# Computational optimization of an antibody Fv against a bacterial acyl carrier protein

The target was a bacterial acyl carrier protein, a small helical protein that carries growing acyl chains during fatty acid synthesis. The binder was an antibody Fv with a heavy chain (HC) and a light chain (LC), each numbered sequentially as shown.

Target: MASTESKVRDLVNQHLSLDREPDFDVGLGESDVSSVDAVAFVKKVGEAFGVEIPAEQVAQFQNLRDLVNYLDSQAA

Starting binder: VH: EVQLQESGPSLVKPSQTLSLTCSVTGDSVTSDEWSWIRKFPGNKLEYMGYISSSGRTYYHPSLKSRISITRDTSKNQYYLQLNSVTTEDTATYYCARGSLDYWGQGTSVTVSS VL: DIVLTQSPATLSVTPGDSVSLSCRASQSVKLFLHWYQQKSHESPRLLIKYASDLMSGIPSRFSGSGSGTDFTLSINSVETEDFGMYFCQQDVTDLLTFGGGTKLEIK

In silico complex, binder last:
Amino acid sequence: MASTESKVRDLVNQHLSLDREPDFDVGLGESDVSSVDAVAFVKKVGEAFGVEIPAEQVAQFQNLRDLVNYLDSQAA
Amino acid sequence: EVQLQESGPSLVKPSQTLSLTCSVTGDSVTSDEWSWIRKFPGNKLEYMGYISSSGRTYYHPSLKSRISITRDTSKNQYYLQLNSVTTEDTATYYCARGSLDYWGQGTSVTVSS
Amino acid sequence: DIVLTQSPATLSVTPGDSVSLSCRASQSVKLFLHWYQQKSHESPRLLIKYASDLMSGIPSRFSGSGSGTDFTLSINSVETEDFGMYFCQQDVTDLLTFGGGTKLEIK
């Protein structure tokens, strides 16, 4: 499992209590995820990928696709 | 619950093609990556490759000339073909979901003349 | 290829002992290191993902630590059901690799 999206999907399933498979293109406001849970999740994602994700950047994400694209932009 | 089941011959002669089937229930072969892994005598695990949700494949470089992974979405199955087998291909073969969280029970394959 | 070297090859212990199993990667795998248990005549069972995330249904006596190249699986107070093979696996690239395994056996 090498794609950034697949890894993020796995982390969503592991760390968020969603009642259905995540849709990466749907806005996060459509999800049953609290802002506290979202912040903790993004922190875990940053740890896994070895990437710093500033709070300012997190506030700009509208969906999981934005997170995936950000992680891809930070790949060395 | 996701379940995977391998099926195929337990004995194959050298130079023949090994063909295995993985039957998937509880998930779709088009919604995730699906892998083949084998375990040699002596407990060495080797990742063989995958077929992605879009049908793209990845193969272990040492197997690339001999391996094919395909699927049949109407049967919810995916397949391993390994050409020109030798006794060194004797192993237990597993199918697994791409995150390797669900595995089949494994099928033992012996390559012998 | 990313080589995962597990040590020791065999651990002989008495139930109740605490043990640590080592996995060392030939290059950084960040946190993309996972641990499996395989008992005789069974398929591998995923224990830990991302170095330290315990899978649902796995007893809390199992824990994992490490990042980059050095990883440890710990079992606090080994139980008789824990004997078997343990493998680490990385998926930082499409070429997934496994360690050679550590056999945990009864003394």

Structures and outcomes alike were computed, not measured: each shift in binding reflects how favorably a structure prediction model judged that mutant's interface. A mutant predicted to bind better became the new baseline; otherwise the baseline stayed.

The starting site centered on a target helix containing Lys7, Asp10, Leu11 and His15, plus a second stretch at Glu47, Ala48 and Phe49. It therefore mixed charged groups with greasy patches. The main modelled contacts came from the LC, with Leu31 and Phe32 against the second stretch and Lys49, Tyr50 and Asp53 along the helix.

## 1. LC Phe32→Arg and LC Asp53→Tyr

In CDR-L1, Phe32 packed against target Lys7, Ala48 and Phe49. In CDR-L2, Asp53 hydrogen-bonded to target His15 and formed a salt bridge with target Lys44. Target affinity of the double mutant versus the baseline was predicted to be lower. The model gave no pose reliable enough to show new contacts. Placing a positive charge near Lys7 and removing one that paired with Lys44 may both have hurt, but the two effects cannot be separated.

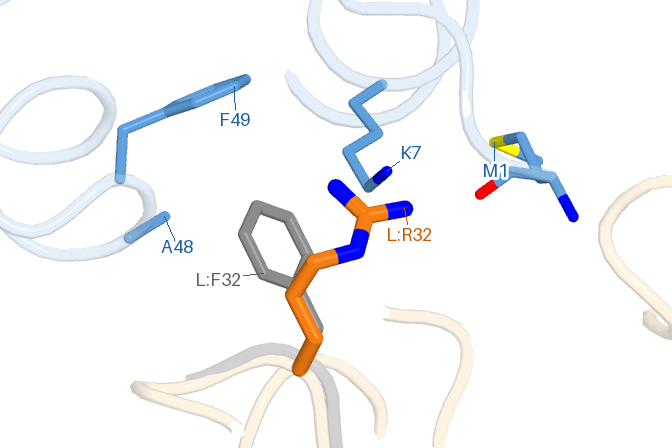
LC Phe32→Arg laid onto the earlier design's pose, with the old side chain in gray, the new one in orange and target Met1, Lys7, Ala48 and Phe49 in blue. Dashes in these pictures mark polar contacts in a single prediction; a bond that most other predictions lack is treated as absent in the text.

## 2. LC Asp53→Thr

This change tested Asp53 alone, with its hydrogen bond to target His15 and salt bridge to target Lys44. Computed Asp53→Thr versus the baseline: negative for binding. No trustworthy pose emerged, but threonine has no charge, so loss of the pairing with Lys44 is a likely contributor.

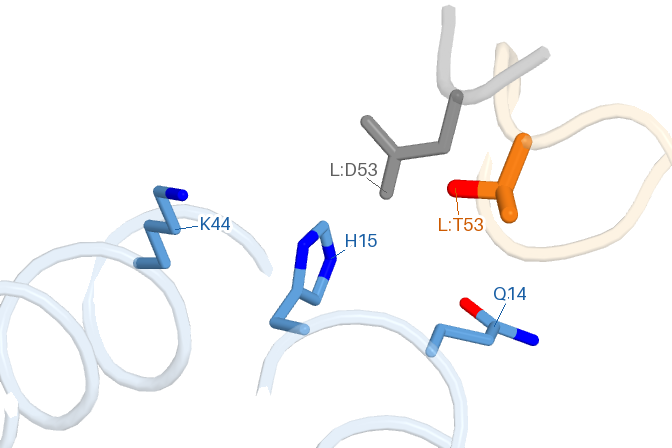
Close-up of LC Asp53→Thr with target Gln14, His15 and Lys44.

## 3. LC Leu31→Ile and LC Thr93→Ile

Leu31 in CDR-L1 packed against target Glu47 and Ala48, while Thr93 in CDR-L3 only grazed target Ala2. With both changes engineered into the binder, the target was expected to find it a looser partner. The new contacts could not be read with confidence. Isoleucine is as greasy as leucine but shaped differently, so fit may have mattered at position 31; the pair leaves this unresolved.

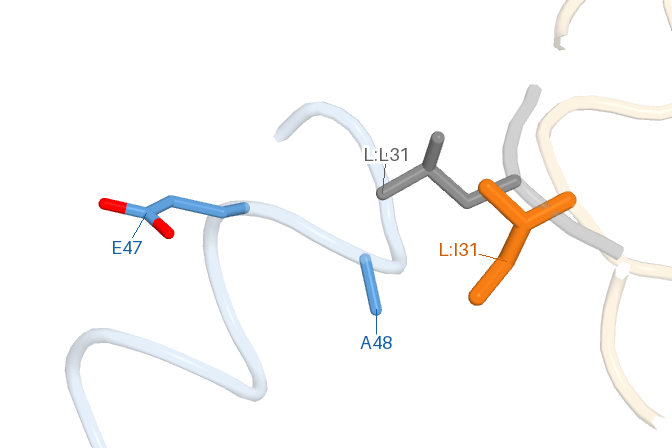
Close-up of LC Leu31→Ile with target Glu47 and Ala48.

## 4. HC Ser53→Arg and LC Tyr50→Phe

Ser53 in CDR-H2 had no steady target contact. Tyr50 in CDR-L2 hydrogen-bonded to target Asp10 and packed on Asp10 and Leu11. The thing to know about this pair is that it was predicted to strengthen the interaction with the target, and it became the new baseline. HC Arg53 hydrogen-bonded to target Ser6 and packed on target Arg9, despite their like charges. LC Phe50 kept the packing but lost the hydrogen bond. The new HC contacts plausibly helped, though neither change was isolated.

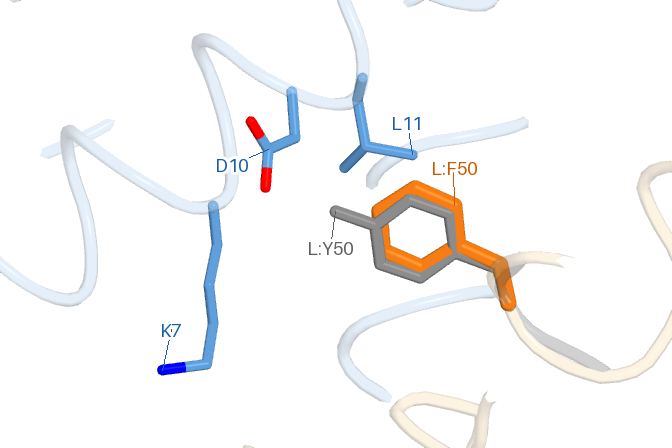
Close-up of LC Tyr50→Phe with target Lys7, Asp10 and Leu11.

## 5. LC Val92→Gln

Val92 in CDR-L3 made only slight contact with target Lys7. Regarding the target, the Gln92 mutant was predicted to be about as good a binder as the baseline, which was kept. The backbone of Gln92 hydrogen-bonded to Lys7, but its uncharged side chain added no steady contact of its own, which may be why little changed.

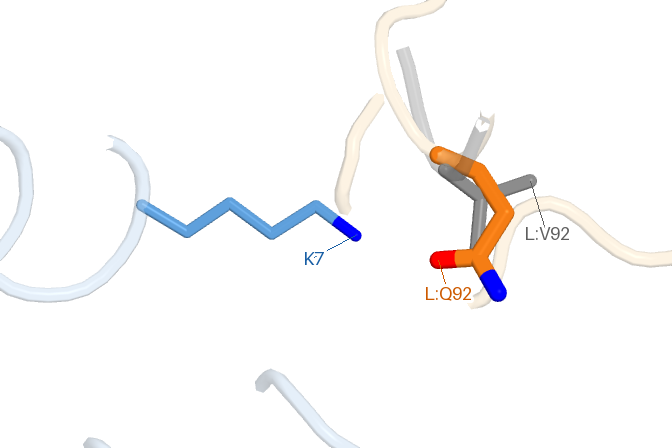
Close-up of LC Val92→Gln with target Lys7.

## 6. HC Glu33→Leu and LC Leu54→Phe

Glu33 in CDR-H1 hydrogen-bonded to target Ser6, and Leu54 in CDR-L2 lightly touched target Gln14. The double mutant's target affinity was predicted to be lower than the baseline's. Its contacts could not be placed reliably. Leucine's side chain cannot replace a hydrogen bond from glutamate's, a possible cause, but the LC change may also have contributed.

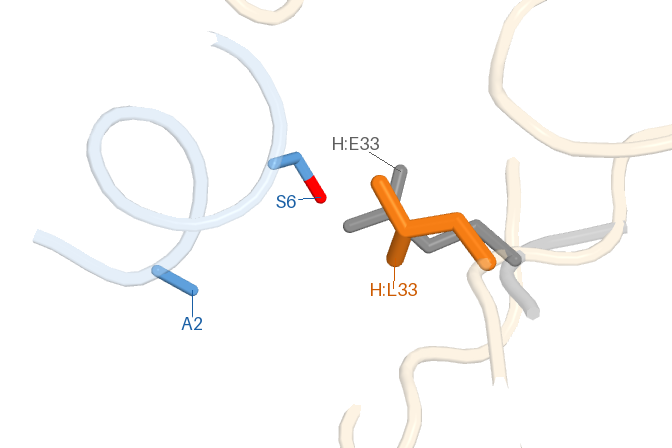
Close-up of HC Glu33→Leu with target Ala2 and Ser6.

## 7. HC Tyr50→Met

Tyr50 in CDR-H2 had no steady contact with the target. Computed Tyr50→Met versus the baseline: roughly flat for binding, so the baseline stayed. Met50 had no steady contact either, consistent with a position that mattered little in this context.

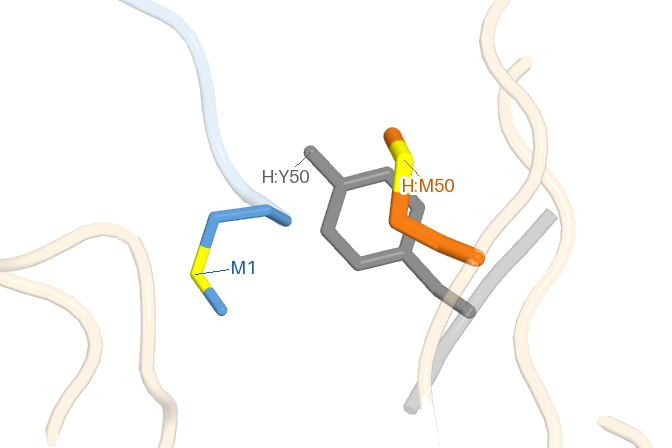
Close-up of HC Tyr50→Met with target Met1.

## 8. LC Val92→Asp

The baseline still had Val92, brushing target Lys7. With Asp92 engineered in, the target was expected to find the binder a tighter partner, and this mutant became the new baseline. Asp92 formed a salt bridge with Lys7, alongside a hydrogen bond from its own backbone to the same residue. Elsewhere, LC Lys30 lost its hydrogen bond to the backbone of target Phe49. Opposite charges facing each other probably outweighed that loss.

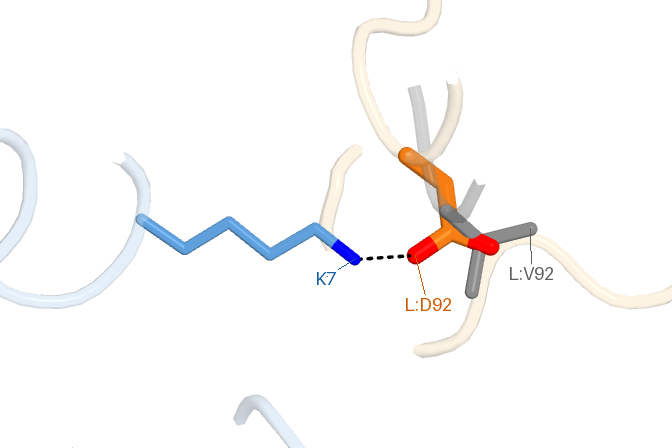
Close-up of LC Val92→Asp with target Lys7.

## 9. LC Lys49→Gly and LC Asp91→Leu

Lys49, a framework residue, formed a salt bridge with target Asp10 and packed on target Gln14. Asp91 in CDR-L3 sat near Asp10 with the same negative charge. The thing to know about this pair is that it was predicted to weaken the interaction with the target greatly. No dependable pose was available. Glycine cannot supply the lysine's charge, which may explain much of the drop, though the effect of Leu91 remains unknown.

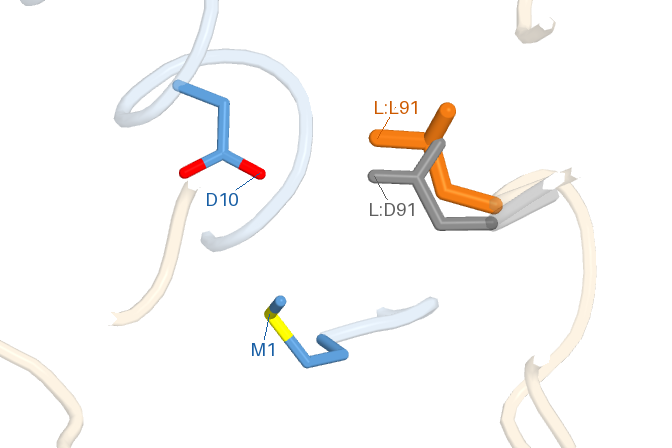
Close-up of LC Asp91→Leu with target Met1 and Asp10.

## 10. HC Tyr50→Met and LC Asp91→Ser

HC Tyr50 now lightly touched target Met1, and LC Asp91 still placed its negative charge near target Asp10. Regarding the target, the double mutant was predicted to be a better binder than the baseline, and replaced it. HC Met50 made no steady contact; LC Ser91 lightly touched target Ala2 and Lys7. Relief of the like-charge clash is the likelier reason, since Tyr50→Met alone had been neutral, albeit before LC Asp92 was present.

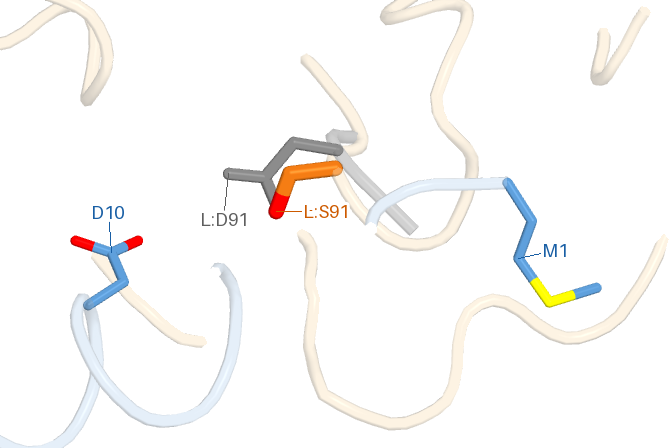
Close-up of LC Asp91→Ser with target Met1 and Asp10.

## 11. HC Ser99→Phe and LC Phe32→Gly

Ser99 in CDR-H3 barely met target Asp10, while LC Phe32 packed on target Lys7, Ala48 and Phe49. Target affinity of this mutant versus the baseline was predicted to be far lower. The modelled pose was too uncertain to interpret. Glycine has no side chain to replace the aromatic packing, a probable factor, but bulky HC Phe99 could also have interfered.

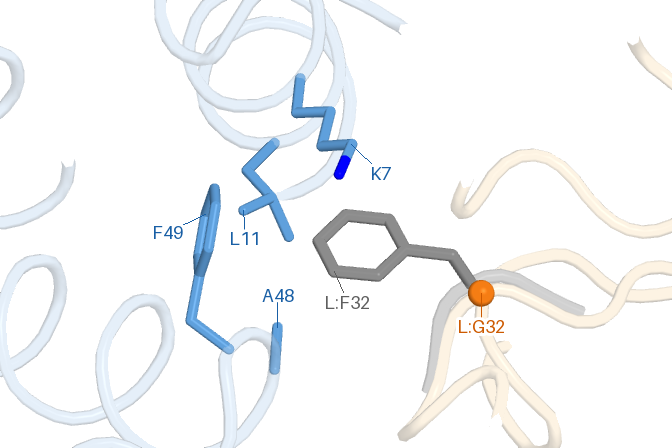
LC Phe32→Gly laid onto the earlier design's pose, with target Lys7, Leu11, Ala48 and Phe49.

## 12. HC Arg53→Tyr

Arg53 packed on target Arg9 despite their like charges and formed a salt bridge with target Glu21. Computed Arg53→Tyr versus the baseline: about flat for binding, with no replacement made. Tyr53 still packed on Arg9 and gained a hydrogen bond to it, but no longer paired with Glu21. Losing one polar contact while gaining another may have balanced out.

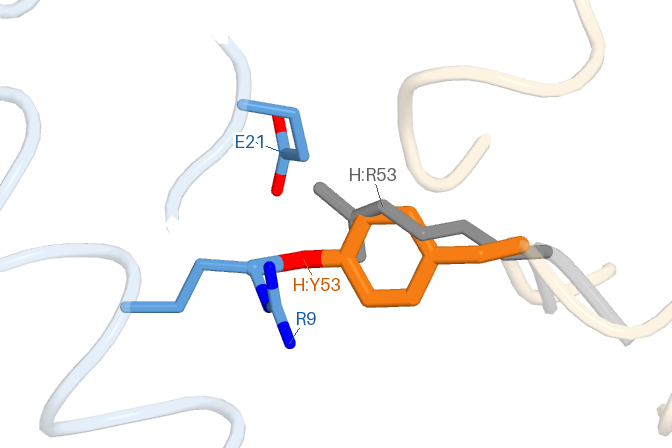
Close-up of HC Arg53→Tyr with target Arg9 and Glu21.

## 13. LC Phe50→Ser and LC Asp53→Ile

Phe50 packed on target Asp10, Leu11 and Gln14, and neighboring Asp53 hydrogen-bonded to target His15. With both changes engineered in, the target was expected to find the binder a much looser partner. No confident contacts could be assigned. Serine is too small to replace the ring's packing, and isoleucine's side chain cannot hydrogen-bond, so either loss could have contributed.

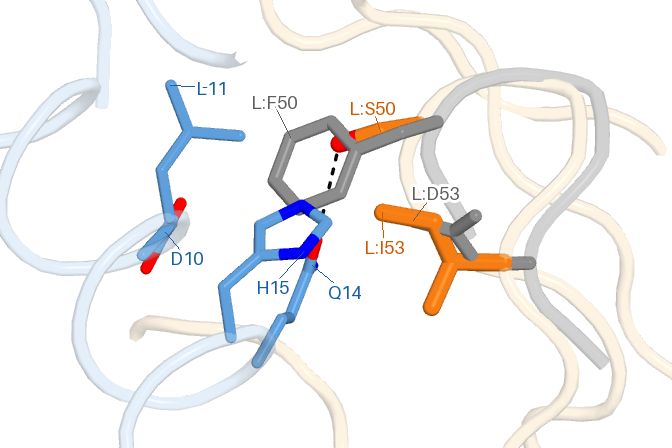
Close-up of LC Phe50→Ser and LC Asp53→Ile with target Asp10, Leu11, Gln14 and His15.

## 14. HC Ser99→Asn and LC Leu95→Pro

HC Ser99 touched target Asp10 only lightly, and LC Leu95 in CDR-L3 had no steady target contact. The thing to know about this pair is that it was predicted to strengthen the interaction with the target, and it became the new baseline. HC Asn99 lightly reached both Asp10 and target Asn13; LC Pro95 still made no steady contact. These small differences do not fully explain the gain, nor show which change produced it.

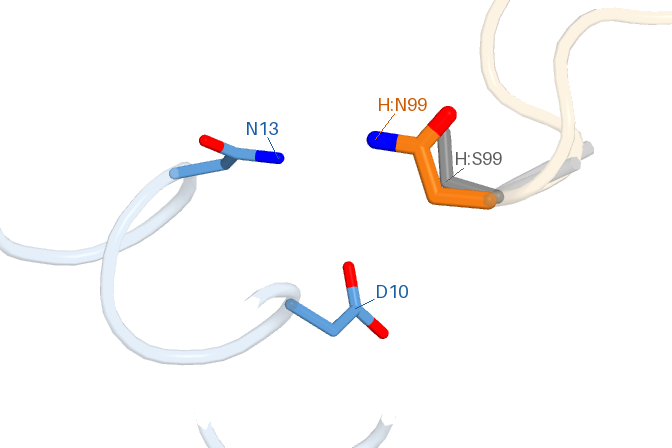
Close-up of HC Ser99→Asn with target Asp10 and Asn13.

## 15. LC Met55→Leu and LC Asp94→Tyr

Met55 in CDR-L2 brushed target Gln14. Asp94 in CDR-L3 packed on target Met1 and Ala2 and hydrogen-bonded to the backbone of Ala2. Regarding the target, this mutant was predicted to be a far worse binder than the baseline. Leu55 kept its light touch, and Tyr94 kept the packing but not the hydrogen bond. That loss is the clearest difference, though it may not account for the whole drop.

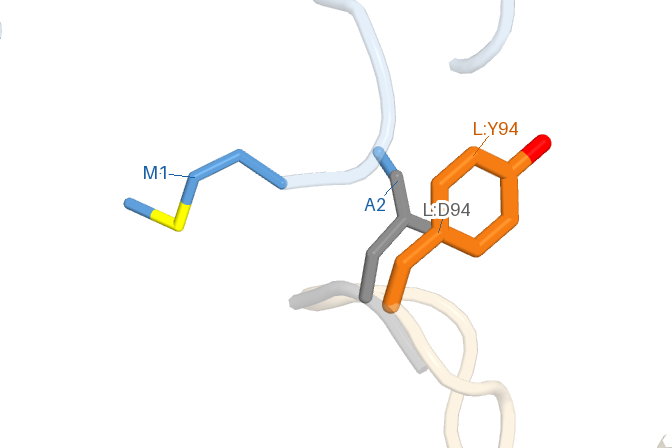
Close-up of LC Asp94→Tyr with target Met1 and Ala2.

## 16. LC Ser91→Lys and LC Asp92→Ile

Ser91 lightly touched target Ala2 and Lys7, while Asp92 held Lys7 through a salt bridge and a backbone hydrogen bond. The double mutant's target affinity was predicted to be far lower than the baseline's. Lys91 packed on Ala2, hydrogen-bonded to target Ser6 and paired with target Asp10. Ile92 kept only the backbone bond. Loss of the Lys7 salt bridge may have contributed, but the contacts alone do not explain so large a drop.

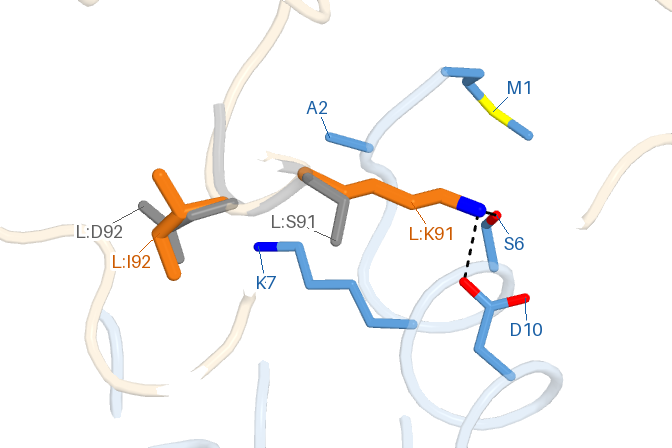
Close-up of LC Ser91→Lys and LC Asp92→Ile with target Met1, Ala2, Ser6, Lys7 and Asp10.

## 17. LC Phe50→Ile and LC Ser91→Gly

Phe50 packed on target Asp10, Leu11 and Gln14, and Ser91 lightly touched target Ala2 and Lys7. Computed as a pair versus the baseline, the changes were strongly negative for binding. Ile50 retained Asp10 and Leu11 but lost Gln14; Gly91 kept the same light touches. The smaller, non-aromatic side chain at position 50 may have packed less well, but the separate effects are unknown.

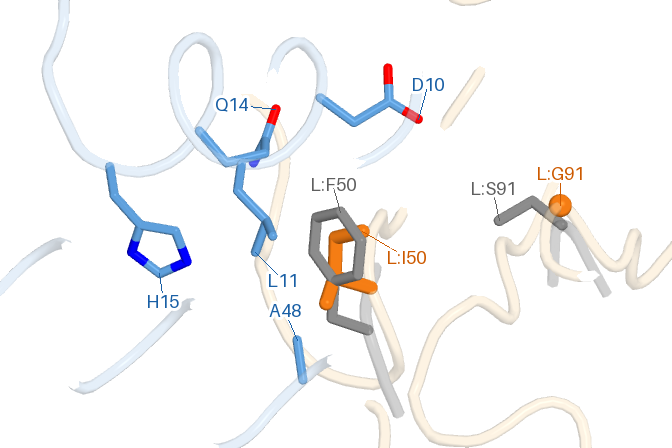
Close-up of LC Phe50→Ile and LC Ser91→Gly with target Asp10, Leu11, Gln14, His15 and Ala48.

## The final design

The best design was the mutant from trial 14, predicted to bind far better than the start. It combined HC Tyr50→Met, Ser53→Arg and Ser99→Asn with LC Tyr50→Phe, Asp91→Ser, Val92→Asp and Leu95→Pro.

Final binder: VH: EVQLQESGPSLVKPSQTLSLTCSVTGDSVTSDEWSWIRKFPGNKLEYMGMISRSGRTYYHPSLKSRISITRDTSKNQYYLQLNSVTTEDTATYYCARGNLDYWGQGTSVTVSS VL: DIVLTQSPATLSVTPGDSVSLSCRASQSVKLFLHWYQQKSHESPRLLIKFASDLMSGIPSRFSGSGSGTDFTLSINSVETEDFGMYFCQQSDTDPLTFGGGTKLEIK

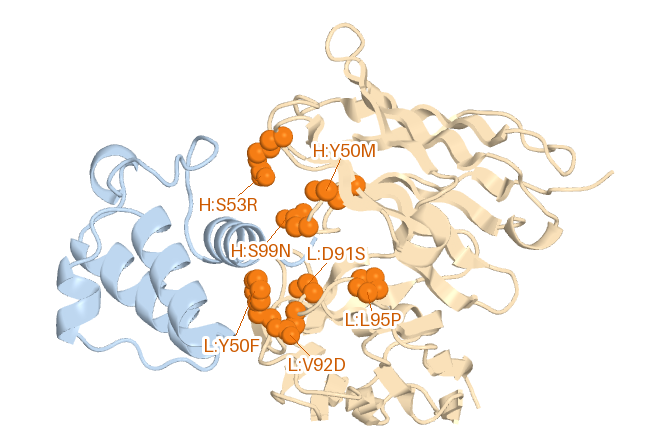
The whole final complex, with the target in pale blue, the binder in pale orange and the side chains that differ from the start as orange spheres.

## What this target wants from a binder

The predictions favored a charge-matched, well-packed LC surface. The clearest lesson was at LC position 92: Asp, facing target Lys7, improved on Val when changed alone, whereas uncharged Gln did not. LC Asp53, near target His15, also appeared valuable: Thr alone was worse, and Tyr and Ile did poorly in pairs.

Aromatic packing seemed important at LC Phe32 and Phe50, where smaller or charged replacements fared badly, though always alongside another change. LC Leu31, Lys49 and Asp94 likewise look worth keeping, on paired evidence only. At LC position 91, small, polar Ser was favored over Asp, which crowded target Asp10 with like charge; Leu, Lys and Gly all appeared in poor pairs.

The HC offered more freedom. Arg and Tyr performed similarly at position 53, and position 50 tolerated Met. Asn at position 99 appeared in a favorable pair, Phe in a very poor one. The predictions advise against removing matched charges, placing like charges together or trimming the LC aromatics.